Single-residue changes in a minibinder against PqqD

The target was coenzyme PQQ synthesis protein D (PqqD) from Lactobacillaceae, in a sequence that may represent one domain of the protein. Its binding site comprised a largely hydrophobic helical patch, an exposed strand, and a helix-lined pocket beside that strand.

Target sequence: MTATDTLQHLIYEKNPAIQYTKKGGKITIIRPQNHPIQKFCRHYLHMKIPAVSYLHLDAYGSFVFSKINGHRSAAVIGKELAKKFPEADDHRDDRLMIYLNQIAKNDHLIQRLNANTR

Starting sequence of the 78-residue binder: MSEEEMERFLEEIGKEDPELRDLVREFYYEDEERYKADFKYVLRYIAAKMRGDEEEAAEAAKKLIELIEAYRYMYLPF

Folding the sequences together gives this model.
């Protein structure tokens, strides 16, 4: 199965718990720092950890994130990305698949809608 | 560390500090990739403190602090 074939079946929605701002076409994700590791470091190591952290997306990633709405497939998002940023076409489908997987699994910014979630 | 080894470790932690036990248990079962390296240093720190090895505890704490500071400002390129 090619990356293009896989992208046709991937539909994501934004994680509703995620706060972000958008300025000049670029998104900054704002996350609370309340993970168990941060609680440990504050309490046992007396580390002063700010209440929030910032994750900055580049122009391409910001465009992709903005287009995620629980309805558009990843394939559609990729086509729109290529129209907006023609220079982003190099290995686009593979890059997009990797990016979406990372921001879903590693950063928890989005979540996949499963076609079999009845 | 196997789940069996972890549960024995948690039992030992809980004898002195049930809140720490619960926190470590929560972290162990967390399926978040970005903190897996950090968890190693948490375990090293706790184990060192339990055996009185203050030099190893300080080294583990130093490494953990360095990792945690890296999360404050991050960039995610496409």
């Amino acid at each position: 199965m090619t990356a293009t074939d896989t992208l046709q079946h991937l539909i994501y929605e934004k994680n509703p718990a995620i706060q972000y701002t958008k300025k000049g076409g670029k998104i900054t994700i704002i996350r609370p720092q309340n993970h168990p590791i941060q609680k440990f470091c504050r309490h046992y190591l007396h580390m002063k950890i700010p209440a929030v952290s910032y994750l900055h997306l580049d122009a391409y990633g910001s465009f992709v994130f903005s287009k995620i709405n629980g309805h558009r497939s990843a394939a559609v998002i990729g086509k729109e990305l290529a129209k907006k940023f023609p220079e982003a076409d190099d290995h686009r489908d593979d890059r997009l698949m990797i990016y979406l997987n990372q921001i879903a699994k590693n950063d928890h910014l989005i979540q996949r809608l499963n076609a079999n979630t009845r | 560390m196997s789940e069996e080894e972890m549960e024995r470790f948690l039992e030992e932690i809980g004898k002195e500090d049930p809140e720490l036990r619960d926190l470590v248990r929560e972290f162990y079962y967390e399926d978040e990739e970005r903190y897996k390296a950090d968890f190693k240093y948490v375990l090293r720190y706790i184990a060192a403190k339990m055996r009185g090895d203050e030099e190893e505890a300080a080294e583990a704490a130093k490494k953990l602090i360095e990792l945690i500071e890296a999360y404050r400002y991050m960039y995610l390129p496409f």

The binder's second, third and fourth helices gathered around target Pro36, Ile37, Phe40 and Leu45. Its C-terminal strand paired with target Tyr54 and His56, and its last residue lay among target Tyr60, Val64, Leu81, Leu96 and Tyr99. No experiments underlie the structures or binding outcomes described here; all are predictions. Each mutant carried one change and was compared with the baseline, the best design up to that point.

P77Y replaced a binder loop proline that only grazed target Asp58 and Tyr99. The mutant's predicted grip was no tighter or looser than before, and the change was not kept. The tyrosine rested against Asp58, and binder Leu76 gained a backbone hydrogen bond to that residue, but neither contact brought a clear benefit.

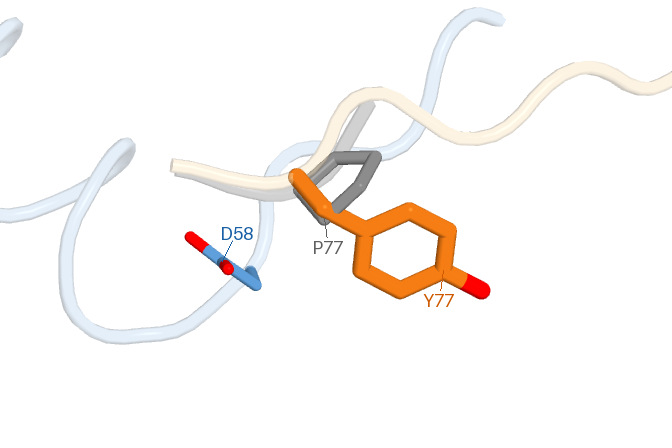
P77Y beside target Asp58, with the old side chain in gray, the new one in orange and the target in blue. Only one of the repeated predictions is pictured each time, with dashes for its possible hydrogen bonds; only those that persist from model to model count as bonds in the text.

L20F enlarged a leucine in the binder's second helix that lay against target Phe40 and Tyr44. Predicted binding strength was lower than for the baseline, so leucine stayed. The mutant could not be placed reliably on the target, leaving it a conjecture that the rigid ring was too bulky beside those aromatic residues.

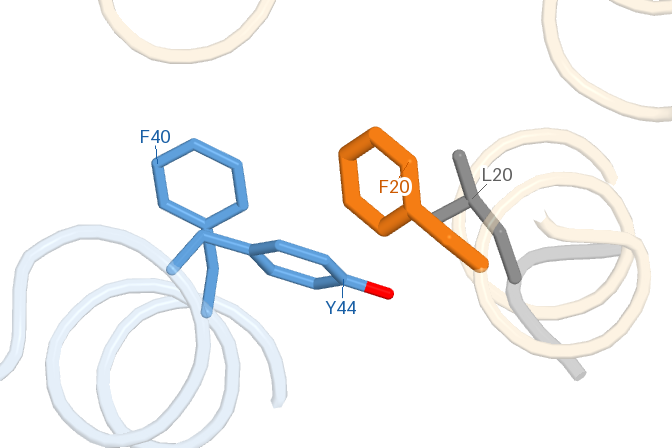
L20F with target Phe40 and Tyr44.

L23Q put a polar amide one turn further along, where leucine had touched target Pro36, Lys39 and Phe40. The computed verdict was worse binding, and the change was dropped. No trustworthy pose emerged, although glutamine would plausibly cover this nonpolar surface less well than leucine.

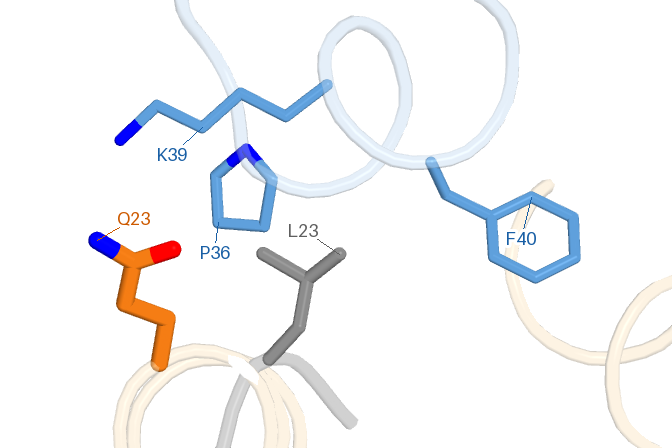
L23Q laid onto the earlier design's pose, with target Pro36, Lys39 and Phe40.

F27M exchanged a second-helix ring that contacted target His35, Pro36 and Ile37 for a flexible hydrophobic chain. In predicted binding it was an improvement, and it became the baseline. Methionine gave up His35, kept Pro36 and Ile37, and reached target Phe40. Binder Glu30 also came against Pro36, while binder Leu64 and Ile68 lost touch with Ile37. The flexible chain may have followed the contour of the patch more closely.

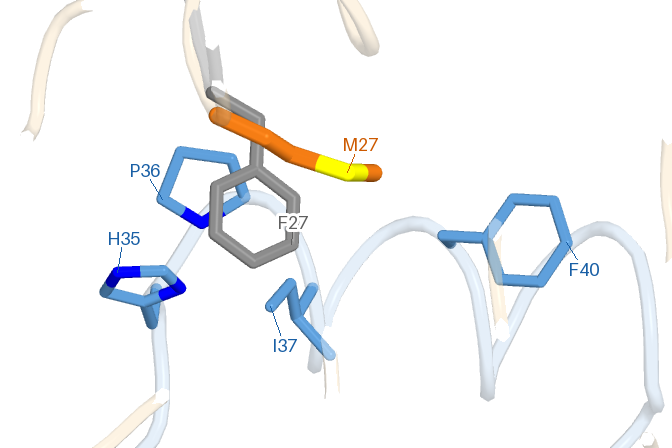
F27M with target His35, Pro36, Ile37 and Phe40.

R72Q altered the end of the binder's fourth helix, where arginine leaned on target Pro50 and shared a backbone hydrogen bond with target Tyr54. The modelled grip was about as tight as before, and the baseline stood. Glutamine traded those contacts for a hydrogen bond to target Gln33, perhaps an even exchange.

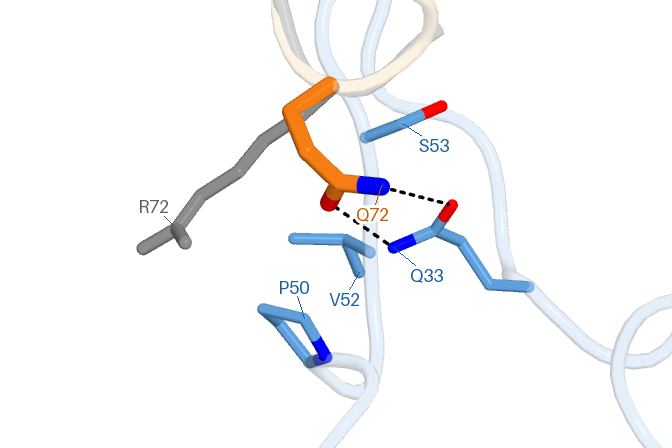
R72Q with target Gln33, Pro50, Val52 and Ser53.

I65Y enlarged a fourth-helix residue that sat against target Met47. Computed binding strength seemed level with the baseline, so isoleucine remained. Tyrosine still met Met47, whereas binder Glu69 no longer did, suggesting that the larger side chain merely redistributed the packing.

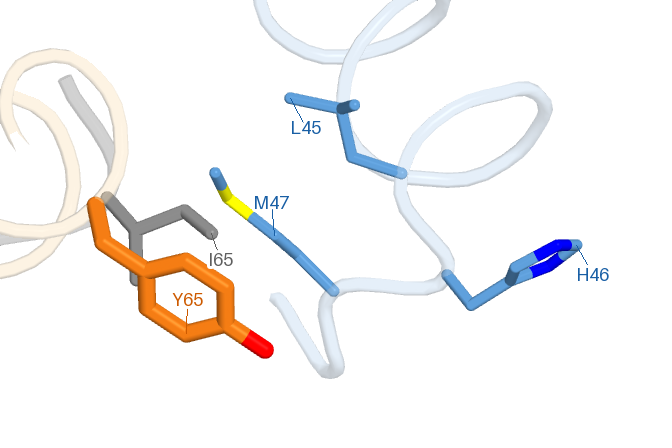
I65Y with target Leu45, His46 and Met47.

E30S shortened the second-helix glutamate that touched target Pro36. The prediction was no appreciable difference, and the change was set aside. Serine only brushed target His35, which implied that the glutamate's contact had contributed little.

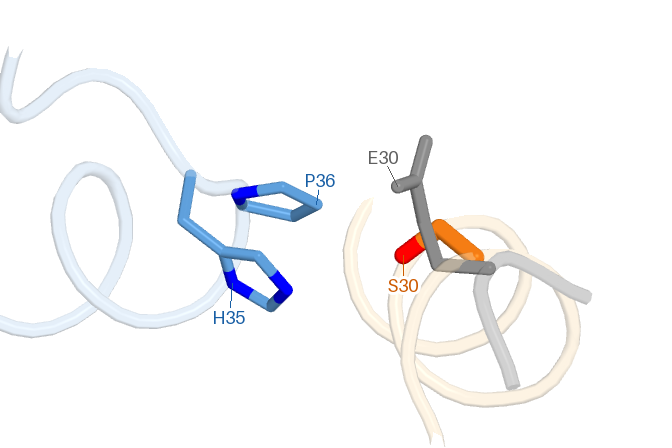
E30S with target His35 and Pro36.

D17P replaced a binder loop aspartate that was hydrogen-bonded to target Tyr44. For expected binding this was neither a gain nor a loss, and aspartate was retained. Proline lost the bond and made only glancing contact with Tyr44. Competition from water may have made that bond worth little.

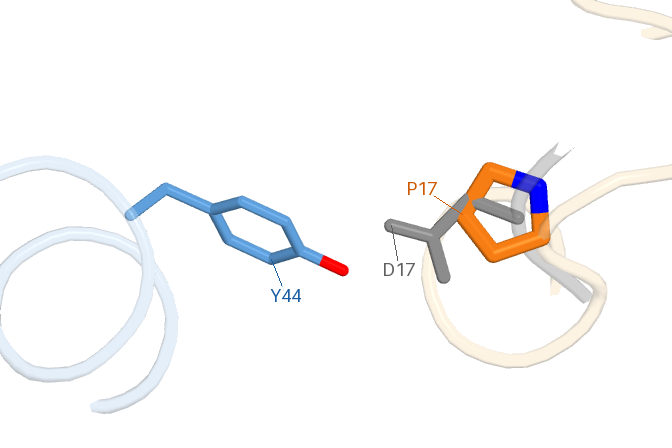
D17P with target Tyr44.

R72T returned to the binder arginine that touched target Pro50 and bonded to the backbone of target Tyr54. The predicted grip was essentially unchanged, and arginine stayed. Threonine hydrogen-bonded to target Gln33, binder Tyr71 gained a backbone hydrogen bond with target Arg31, and binder Leu76 reached target Ile103. Against this, binder Tyr35 lost its bond to target Gln38, and binder Tyr73 and Met74 lost their packing and backbone bond, respectively, with Tyr54. As with glutamine, gains and losses appeared to cancel.

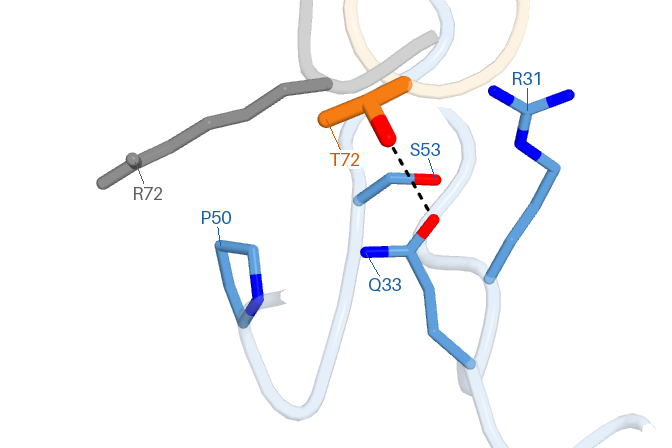
R72T with target Arg31, Gln33, Pro50 and Ser53.

Y71E placed an acid in the fourth helix, where tyrosine had only skimmed target Gln33, Gln38 and Ser53. Predicted binding strength was higher than for the baseline, and the change was carried forward with F27M. Glutamate itself scarcely reached Ser53, while binder Phe39 took over from binder Val42 against target Ile37. These contacts did not explain the gain, although longer-range attraction to target Arg31 was one possibility.

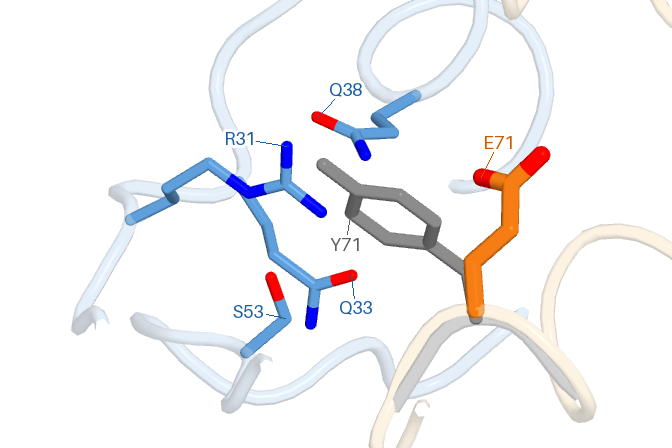
Y71E with target Arg31, Gln33, Gln38 and Ser53.

Y73E put an acid on the binder's strand in place of a ring that rested on target Tyr54. The computed verdict was better binding, and this mutant became the baseline. Glutamate lay against target His56 and hydrogen-bonded to it. A carboxylate is a good partner for histidine, and this link probably reinforced the pairing of the strands.

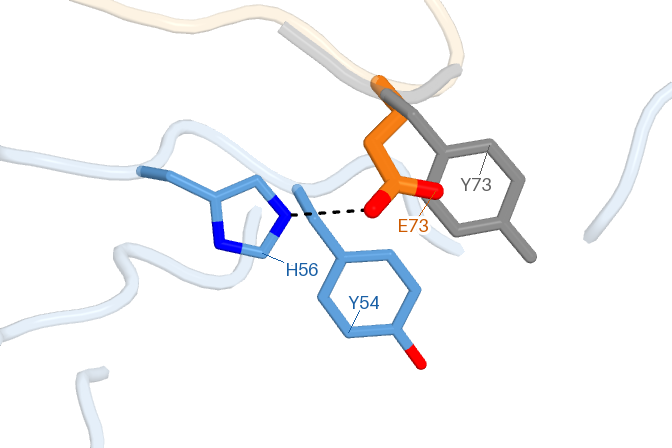
Y73E with target Tyr54 and His56.

F39Y added a hydroxyl to the third-helix ring that now contacted target Ile37. In modelled binding it was neither an advance nor a setback, and it was not adopted. Tyrosine made only marginal contact with Ile37, which other binder residues may already have covered adequately.

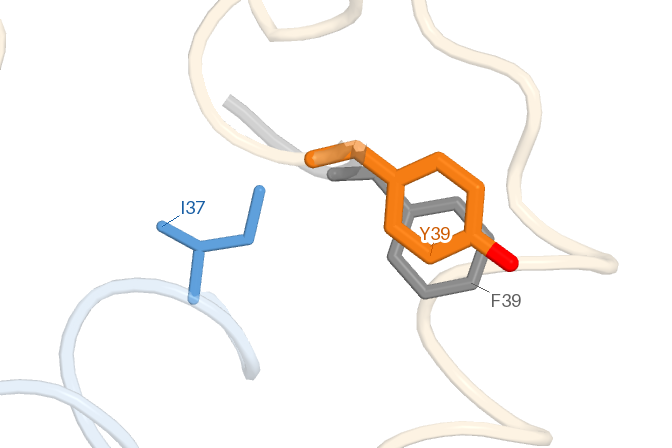
F39Y with target Ile37.

F78D changed the binder's terminal phenylalanine, which had nestled among target Tyr60, Gly61, Val64, Leu81, Arg95, Leu96 and Tyr99 and made a backbone hydrogen bond with target Asp58. The predicted grip was far looser than before, and phenylalanine was kept. Aspartate retained only a faint contact with Asp58. Further away, binder Arg34, Tyr35 and Ile68 lost interactions with target Arg31, Gln38 and Ile49, respectively. A short, charged side chain presumably could neither fill the largely hydrophobic pocket nor tolerate burial there.

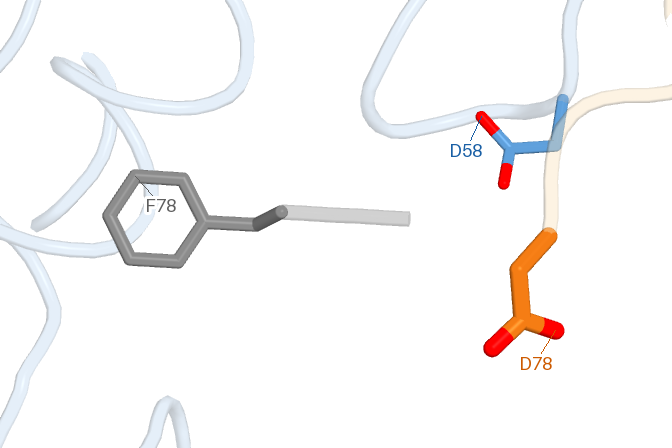
F78D with target Asp58, the old binder laid onto the new pose.

E73L substituted a hydrophobic side chain for the strand glutamate that hydrogen-bonded to target His56. Computed binding strength was far lower than for the baseline, so glutamate remained. Leucine touched both target Tyr54 and His56 but could offer no side-chain hydrogen bond. Since tyrosine had also fared worse than glutamate, the acid's bond or charge seemed to matter more here than nonpolar contact.

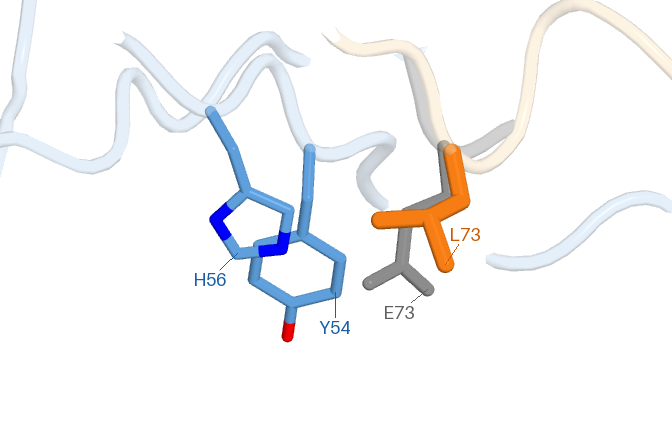
E73L with target Tyr54 and His56.

L76P changed a strand leucine that sat against target Leu55, Leu57 and Tyr99 and paired through its backbone with target His56. The prediction was much worse binding, and the change was discarded. Proline merely grazed target Tyr99 and Gln102. Binder Arg34 left target Arg31 for a salt bridge with target Asp107, and binder Tyr35 and Arg72 lost their interactions with target Gln38 and Pro50. Proline lacks an amide hydrogen and fits strands poorly, so it likely disrupted pairing and packing together.

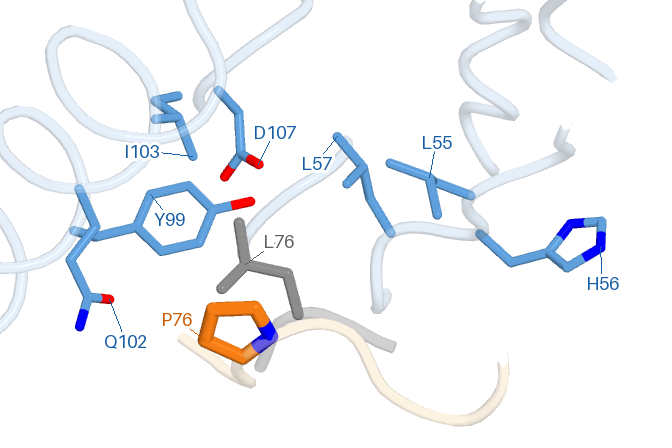
L76P with target Leu55, His56, Leu57, Tyr99, Gln102, Ile103 and Asp107.

R34Y replaced a binder loop arginine that lay against the like-charged target Arg31. In predicted binding it was neither a gain nor a loss, and the baseline was unchanged. Tyrosine only lightly touched target Arg31, Asn106 and Asp107. Any relief from repulsion may have been offset by lost packing.

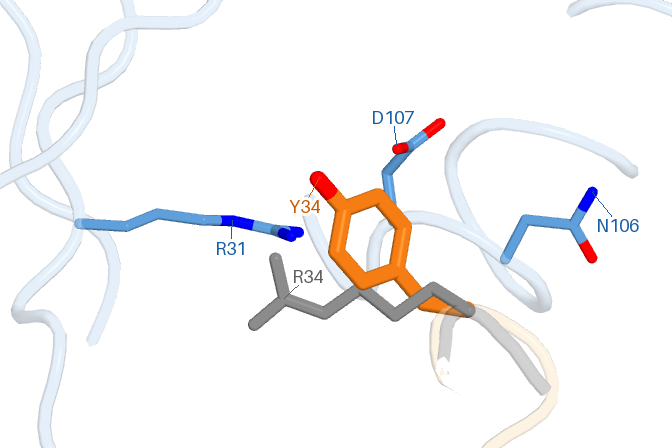
R34Y with target Arg31, Asn106 and Asp107.

E30F introduced a ring at the second-helix glutamate, which in this baseline touched target Pro36 and hydrogen-bonded to target His35. The modelled grip was no tighter or looser, and glutamate stayed. Phenylalanine kept only the Pro36 contact, and binder Glu73 shifted its packing from target His56 to Tyr54. Together with E30S, this suggested a position largely indifferent to size and charge.

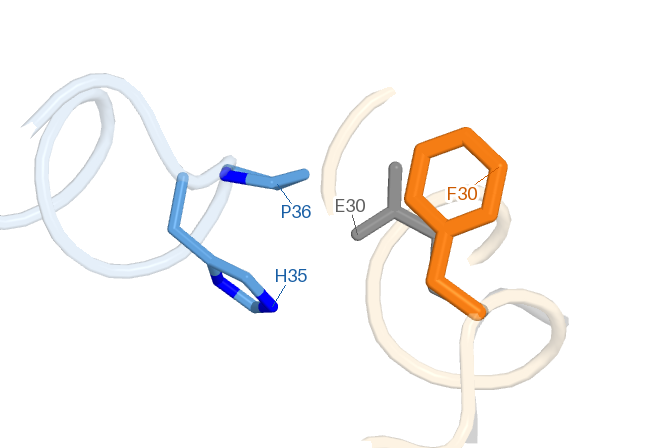
E30F with target His35 and Pro36.

E26D shortened another second-helix glutamate that rested on target Pro36. Expected binding strength was level with the baseline, and the change was not retained. Aspartate preserved both the charge and the contact, which probably accounted for the result. Binder Glu73 again moved its packing from target His56 to Tyr54.

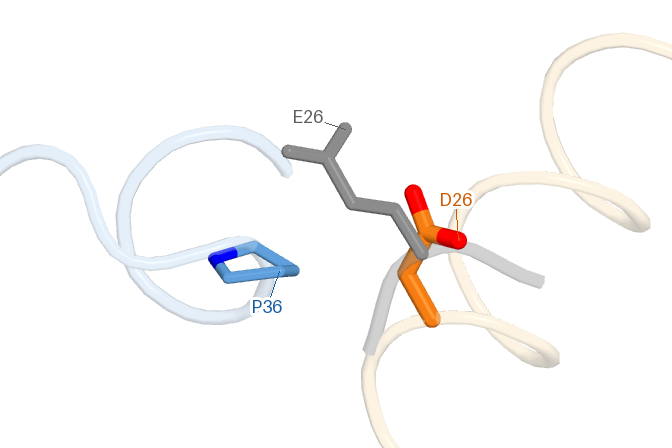
E26D with target Pro36.

The best design in the series combined F27M, Y71E and Y73E. It was predicted to bind far better than the starting design, and its interface was modelled with confidence.

Final sequence: MSEEEMERFLEEIGKEDPELRDLVREMYYEDEERYKADFKYVLRYIAAKMRGDEEEAAEAAKKLIELIEAEREMYLPF

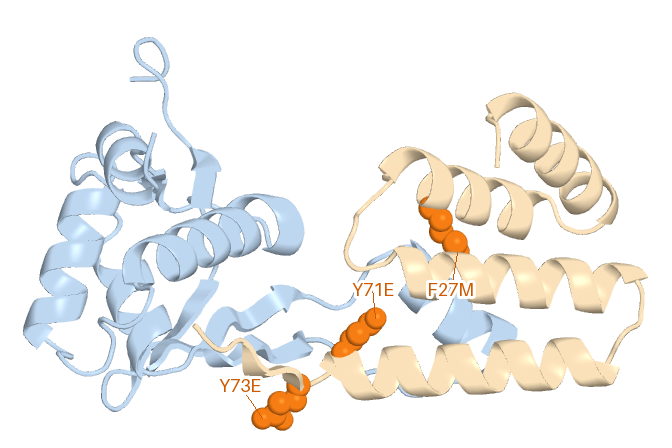
The whole final complex, with the target in pale blue, the binder in pale orange and the side chains that differ from the start as orange spheres.

Overall, the predictions favored a binder anchored through its C-terminal segment: phenylalanine at position 78 in the hydrophobic pocket, leucine at 76 on a strand with intact backbone pairing, and glutamate at 73 facing target His56. Over the target's helical patch from Pro36 to Tyr44, they favored nonaromatic hydrophobic side chains, namely binder Leu20, Leu23 and Met27. Glutamate was preferred to tyrosine at binder position 71, for reasons that remained unclear, while positions 17, 26, 30, 34, 39, 65, 72 and 77 accepted the changes tried without evident benefit. The predictions weighed against an aromatic ring at binder position 20 or a polar amide at 23, and most heavily against leucine at 73, proline at 76 and an acid at 78.